# Editing a minibinder against a winged helix-turn-helix protein

The target, a winged helix-turn-helix domain-containing protein from Betaproteobacteria: MDSPERNAGEIPTRKEAGQAKRPQAMSVDSWETLSKKVYWDRDVPLERWRERISTGHRSYLPAAVSTMTPTEFVRYYGLSKFKRDWPALRAKLSNKAVKYAPVFDLAWSQAVGGGWNLRPTEDFFSMPERRRNFLTQVARVPGMSIYEVAKSLGLQYRRAHDHATNLLRDGKIRAVETIERGHRKMKLFPTYAPQKVPLGGGTTSQVNSSRKVSPDLIVAA

The starting design, an 85-residue minibinder: MSELARNIANLIRKLLDKKVPGDEALEQKLAPRLFDIAYKIIEENDDEDGSDVSEEDLKEKFEKHLEEVEDLSPEEAAILKALLR

A model of the two together, with the target as the first chain:
Amino acid sequence: MDSPERNAGEIPTRKEAGQAKRPQAMSVDSWETLSKKVYWDRDVPLERWRERISTGHRSYLPAAVSTMTPTEFVRYYGLSKFKRDWPALRAKLSNKAVKYAPVFDLAWSQAVGGGWNLRPTEDFFSMPERRRNFLTQVARVPGMSIYEVAKSLGLQYRRAHDHATNLLRDGKIRAVETIERGHRKMKLFPTYAPQKVPLGGGTTSQVNSSRKVSPDLIVAA
Amino acid sequence: MSELARNIANLIRKLLDKKVPGDEALEQKLAPRLFDIAYKIIEENDDEDGSDVSEEDLKEKFEKHLEEVEDLSPEEAAILKALLR
């Protein structure tokens, strides 16, 4: 009941053993290990669990909230689903789970404000090193164009464009189009750039939707 | 018990509000750890009503649990400890 299946199906951490040692990330039990702690008397496949949680199931939901940390819950339920669903799930909490609600409420508020990242090291270290460096530079100096990031890293523009295209497609960065002197200029930001956070104000007001930047435009380089 | 959870959540909000401006990647990494530590503190005090737990007691509990987070680098742990002060 070691946790390889948590990693084997969706997260290939075994392939990355040598790469995963550099920056530290928060540890999360495998689904097999975690689900046996929460639902000791049965096997619960992850997809079935997600379905049960999404409907606010009267036994699955309180057991999950009573036994999982916010990181574990969000990891397996999904950050996007958590952002969408938590207020409705919160209203259905009962029993001992209610005492944890304020902590999950805070986690939810942070998530909708763009300040949460589930496990940056798993996604971060599974990508090629040069792509990680590109992502890191965008996070360090938000608001640069692809050309400016390429110049700062000593990359050929074509390679930088490929990195940006993949990161945009995968939702790891976002682009904001501006018009300067009559020319469109695309500026790159980390997906979770800070903003002043009222509860739901950051969900769509950030120009990080993929609709803002056409994939055809990005691929032109 | 809900009062303890509210006090913990308020402490975390104060800590996150004091973050270094412009370091969103660090905030995104550290905030979930604070939430998980808060969860552990609530779990450990399941038998207590929490009415006597001062902010300084909460800070001590957070600092103690930082040693239990295996994935924190020494730099990350130092940042969290400085924020607790």

The site on the target drew on two mostly helical stretches, V65 to T71 and K96 to Q110, and on loops carrying M26, W116 and R119. It mixed nonpolar side chains with polar and positively charged ones.

All structures and changes in binding described here were computed, not measured. Each variant was made from the incumbent, the best design up to that point, and compared with it.

## Helix 2 and the loop that follows it

On a first pass, K29R, in the binder's second helix, was predicted to help binding. The starting design had no reliable placement on the target, whereas this variant settled with R29 against target N117, P120 and T121. Arginine's broad, flat tip may have suited that loop better than lysine's compact amine. K29R was carried forward.

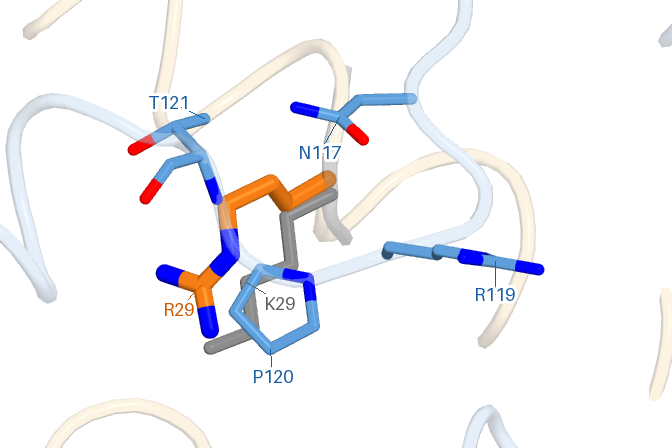
K29R is shown with the old side chain in gray, the new one in orange, and target N117, R119, P120 and T121 in blue. The close-ups each come from a single predicted structure, whose polar contacts are dashed; a bond that most other predictions lack is treated as absent in the text.

The binder with the loop edit D46W was predicted to underperform the incumbent. D46 had formed a salt bridge with target K99. Tryptophan instead lay against target K96, K99 and Y100, with a backbone hydrogen bond to K99. The binder shifted, and its Y39 lost hydrogen bonds to the backbone of target V65 and M68. Extra surface apparently could not replace a negative charge beside these lysines.

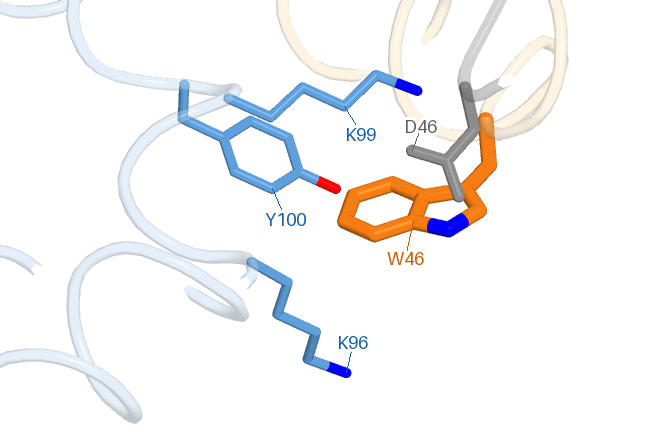
D46W is shown with target K96, K99 and Y100.

Computed binding strength for the P32E variant was far lower than for the incumbent. P32, in helix 2, had rested on target W116, and with glutamate there the binder could no longer be placed with confidence. A charged group was plausibly a poor partner for that aromatic surface.

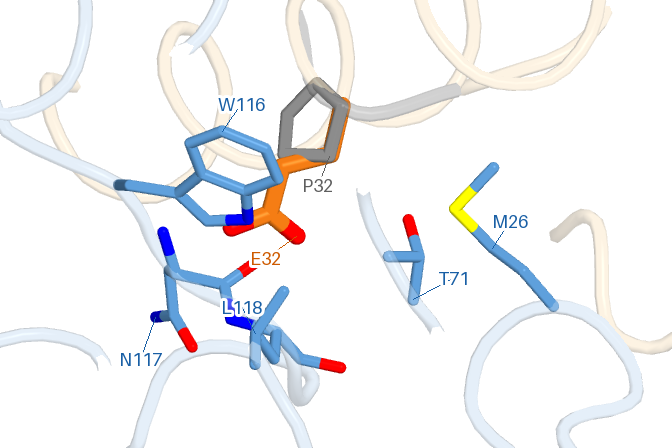
P32E is shown among target M26, T71, W116, N117 and L118.

F35M, also in helix 2, was predicted to hurt binding. F35 had nestled among target P70, L106, A107, Q110 and W116. Methionine kept most of these partners but lost P70, and in the altered pose binder Q28 gave up its backbone hydrogen bond with target N117. A flexible chain probably filled this space less well than a rigid ring.

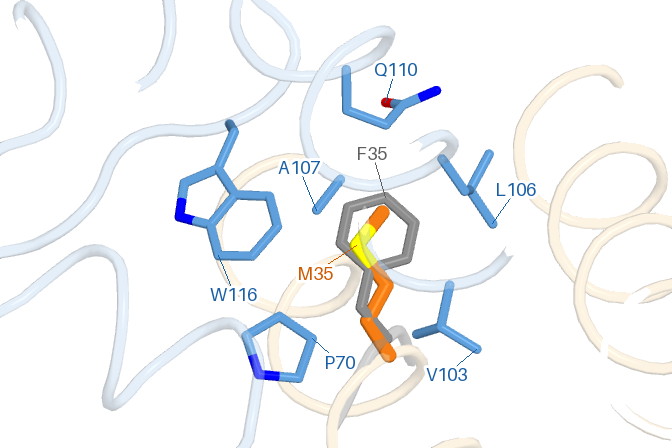
F35M is shown with target P70, V103, L106, A107, Q110 and W116.

The binder with A38S fell far short of the incumbent in predicted binding. This helix 2 alanine had sat against target V103, and the serine variant found no dependable pose. Serine is only a little larger, but burying a hydroxyl against valine costs hydrogen bonds to water, and serine also favors helices less. Either effect could have contributed.

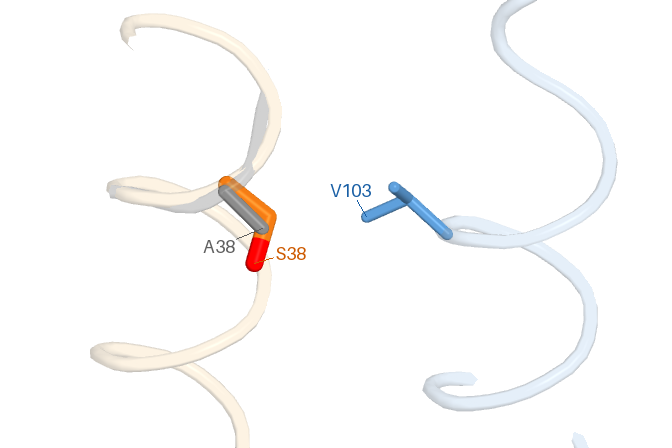
A38S is shown beside target V103.

## Helix 4

Modelled binding strength for the E75K variant was far higher than for the incumbent. E75, in helix 4, had touched target F124 and T136, while K75 made no lasting contact. The binder repositioned: its L16 met target W116, its D17 formed a salt bridge with target R119, and its Q28 let go of target G114, G115 and N117. The benefit may therefore have come from the changed pose, a reminder to look beyond the edited residue. E75K joined K29R in the incumbent.

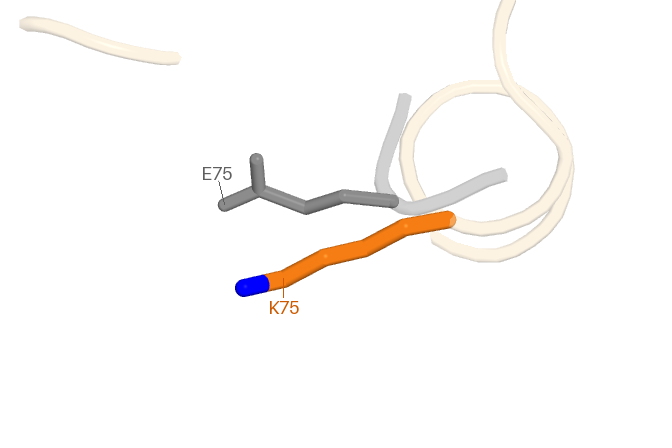
E75K is shown with no target residue near enough to draw.

## Helix 2, from target W116 to the V65 stretch

P32S was predicted to weaken binding. In the new incumbent, P32 only grazed target M26, T71 and Q110. Serine made a hydrogen bond to target W116, but the binder moved. Although other contacts formed, its L16 left target W116 for Q110 and its D17 lost the salt bridge to target R119. Those losses may have outweighed the gains.

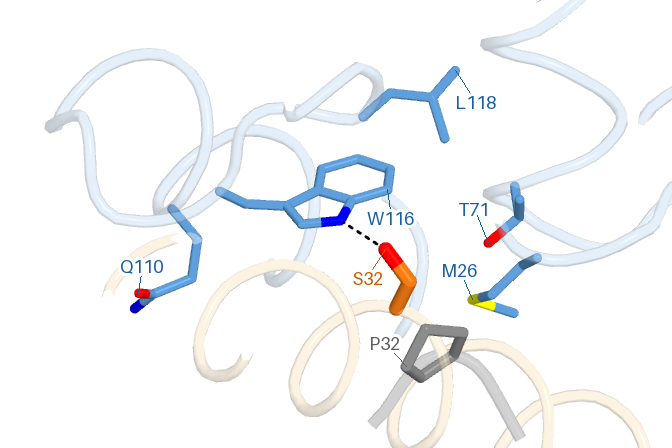
P32S is shown with target M26, T71, Q110, W116 and L118.

The binder with A31E was expected to bind far more weakly than the incumbent. A31, in helix 2, had only brushed target Q110 and W116, yet glutamate left the binder without a credible placement. A lightly contacting alanine need not mean spare room, and a longer, charged side chain probably did not fit here.

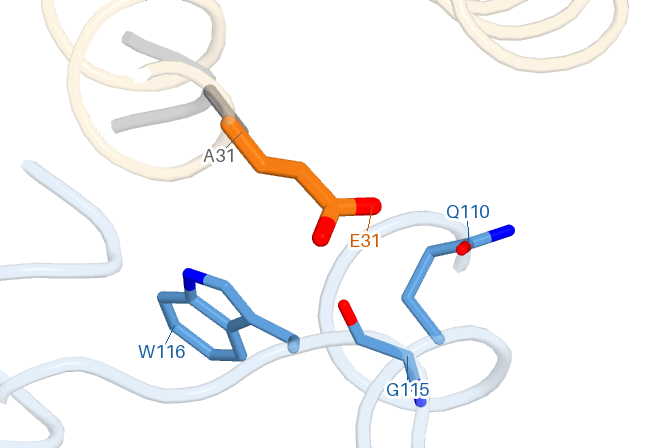
A31E is shown near target Q110, G115 and W116.

Predicted binding strength for the variant combining E27R and Y39H, both in helix 2, was higher than for the incumbent. Binder position 27 had no persistent target contact before or after. Y39 had hydrogen-bonded to the backbone of target V65, S66, T67 and M68. H39 kept the bonds to V65 and M68 and lay against target T67 through P70, Y100 and F104. The smaller polar ring may have fitted better, or the charge reversal at 27 may have acted indirectly. Neither edit was tried alone, so neither could take the credit, and both were carried forward.

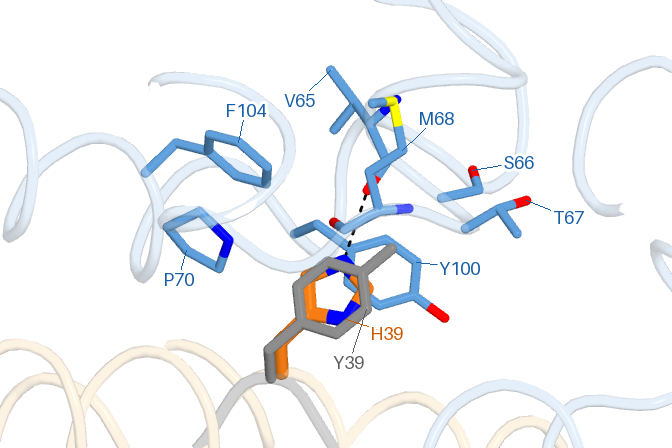
Y39H is shown with target V65, S66, T67, M68, P70, Y100 and F104.

On this new background, P32S appeared about neutral for predicted binding. Serine again replaced proline's glancing contacts with a hydrogen bond to target W116. As the pose adjusted, binder R27 and Q28 bonded to the backbone of target G115 and N117 respectively, while Q28 lost its backbone bond to target Q110. The cost of this edit evidently depended on the surrounding sequence. The incumbent kept its proline.

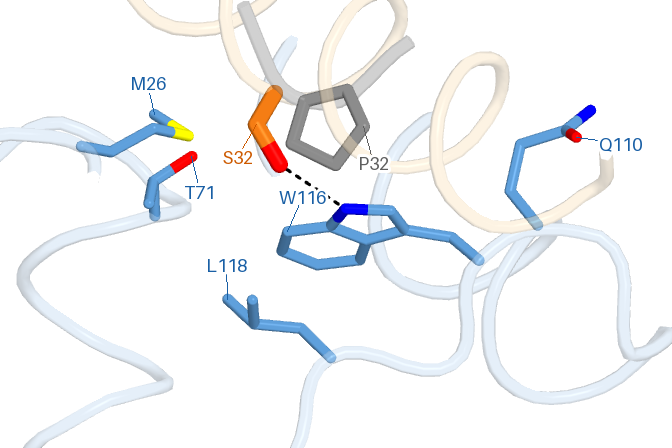
P32S is shown alongside target M26, T71, Q110, W116 and L118.

## Around target L106 and the M26 loop

The binder with F35L was predicted to underperform the incumbent by a wide margin. F35 had pressed against target L106, A107 and Q110. Leucine kept L106 and A107 and reached V103 and W116, but it left Q110, and the shift also broke binder Q28's backbone hydrogen bond to that target residue. Hydrophobicity alone seemed insufficient, perhaps because a branched side chain cannot mimic a flat ring.

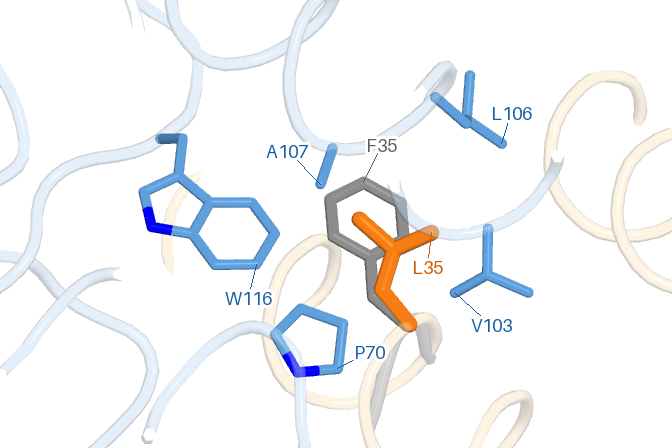
F35L is shown with target P70, V103, L106, A107 and W116.

Computed binding strength for the variant pairing R33H with F35L was far lower than for the incumbent. R33, in helix 2, had lain across target A25 and M26, whereas histidine reached only M26. L35 made the same contacts as before, and binder Q28 again lost its bond to target Q110. Since F35L alone had already caused a large drop, the effect of R33H remained unclear.

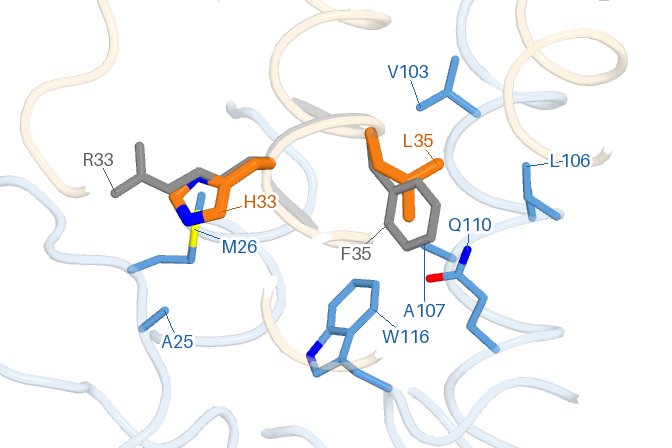
R33H and F35L are shown with target A25, M26, V103, L106, A107, Q110 and W116.

F35Y was predicted to hurt binding. Tyrosine retained phenylalanine's contacts with target L106, A107 and Q110, and added packing against P70 and a hydrogen bond to Q110. These contacts did not explain the decline, though the pose did move, possibly to accommodate the hydroxyl.

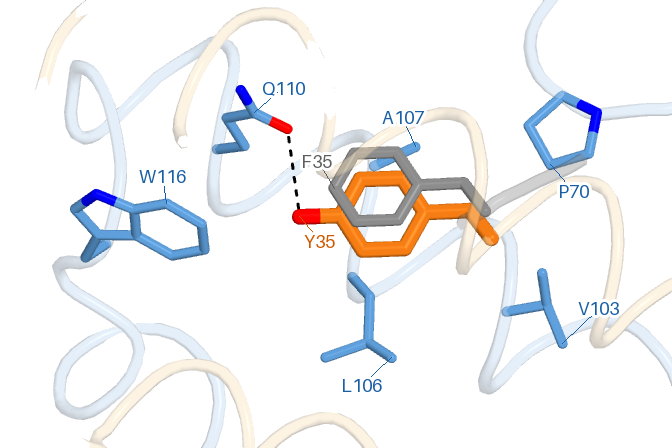
F35Y is shown among target P70, V103, L106, A107, Q110 and W116.

The binder with D71E trailed the incumbent in modelled binding. D71, in a binder loop, had skimmed target A25 and S27. The longer glutamate kept the charge and made similarly faint contact with target M26, S27 and V219 in a shifted pose. Such marginal contacts offered no clear reason for the loss.

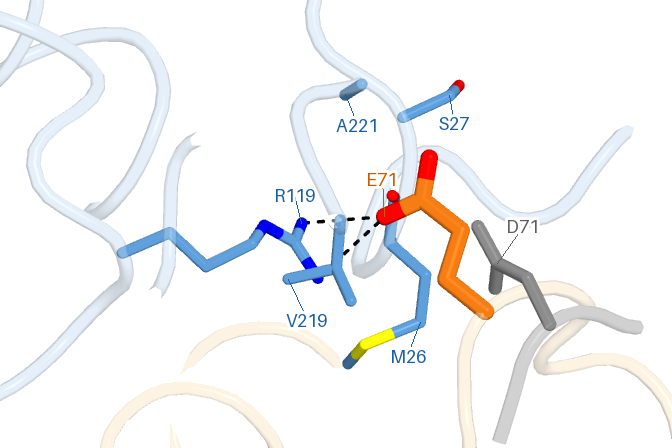
D71E is shown with target M26, S27, R119, V219 and A221.

Predicted binding strength for the A31I variant was far below the incumbent's. Alanine had lightly touched target Q110, while isoleucine found no stable partner. The binder was displaced, losing both the backbone bond from its Q28 to target Q110 and the packing of its R33 against target M26. With charged and nonpolar replacements both faring badly, size was the likeliest constraint at position 31.

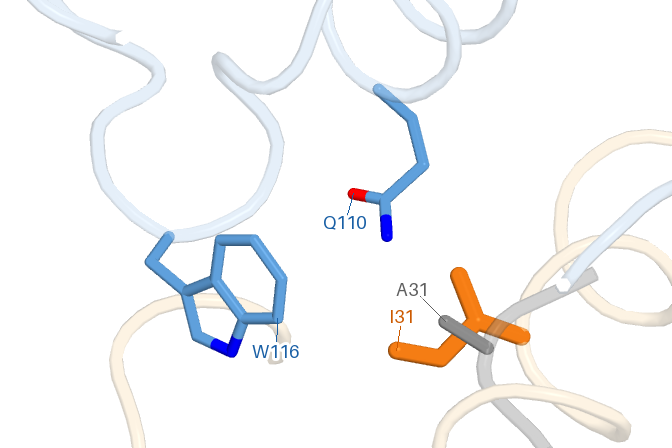
A31I is shown beside target Q110 and W116.

F35S was predicted to hurt binding severely. Serine touched target P70 and W116 but abandoned L106, A107 and Q110, the ring's former partners. Binder L16 and A31 moved onto target Q110, while binder Q28 lost its hydrogen bond there and binder R33 came away from target M26. A small polar residue presumably left this largely nonpolar patch poorly covered.

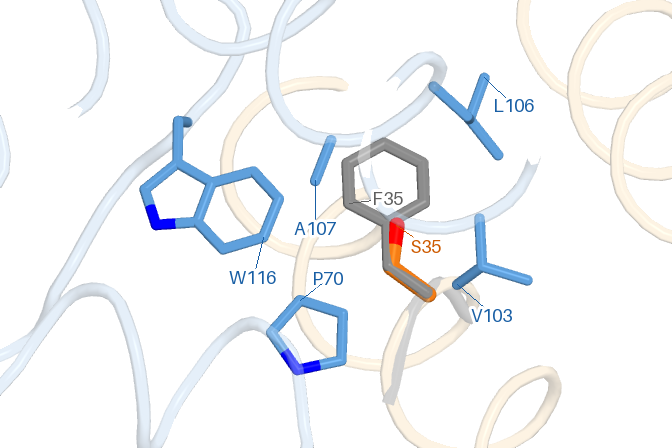
F35S is shown with target P70, V103, L106, A107 and W116.

## The whole interface

The best design overall carried K29R, E75K, E27R and Y39H. It had a confidently modelled interface and was predicted to bind far better than the start.

Its sequence: MSELARNIANLIRKLLDKKVPGDEALRQRLAPRLFDIAHKIIEENDDEDGSDVSEEDLKEKFEKHLEEVEDLSPKEAAILKALLR

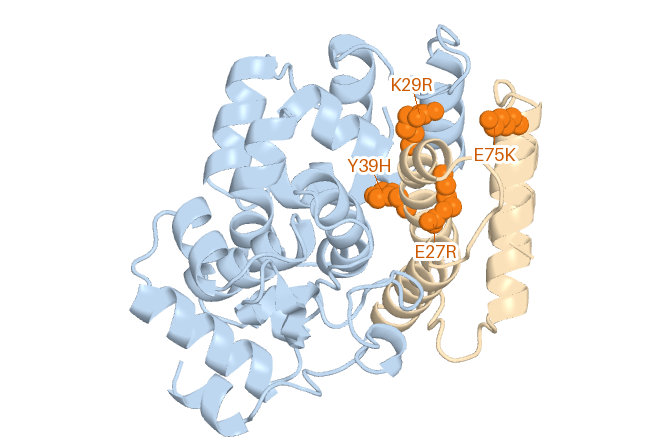
The final complex is shown with the target in pale blue, the binder in pale orange, and side chains that differ from the start as orange spheres.

The predictions favored an interface centered on the binder's helix 2. Phenylalanine at 35, against target L106, A107 and Q110, beat methionine, leucine, tyrosine and serine. Small, nonpolar alanine was preferred at 31, and at 38 facing target V103. At 39, a ring able to hydrogen-bond reached the backbone of target V65 and M68, although histidine's advantage could not be separated from that of E27R. Lysine was strongly favored over glutamate at 75, and arginine over lysine at 29, even though neither was among the final design's main contacts.

Around this core, acidic binder D46 paired with target K96 and K99. Other binder contacts were never varied, so their preferences remained untested: A5, A9 and I12 covered target P102 and L106, R13 met target R119, Q28 and D36 hydrogen-bonded to target Q110 and T71 respectively, and I42 lay against target K99 and Y100.

The predictions argued against adding bulk at binder position 31, placing glutamate at 32, replacing F35, putting a hydroxyl at 38, trading the charge at 46 for a large aromatic ring, or lengthening the acidic side chain at 71.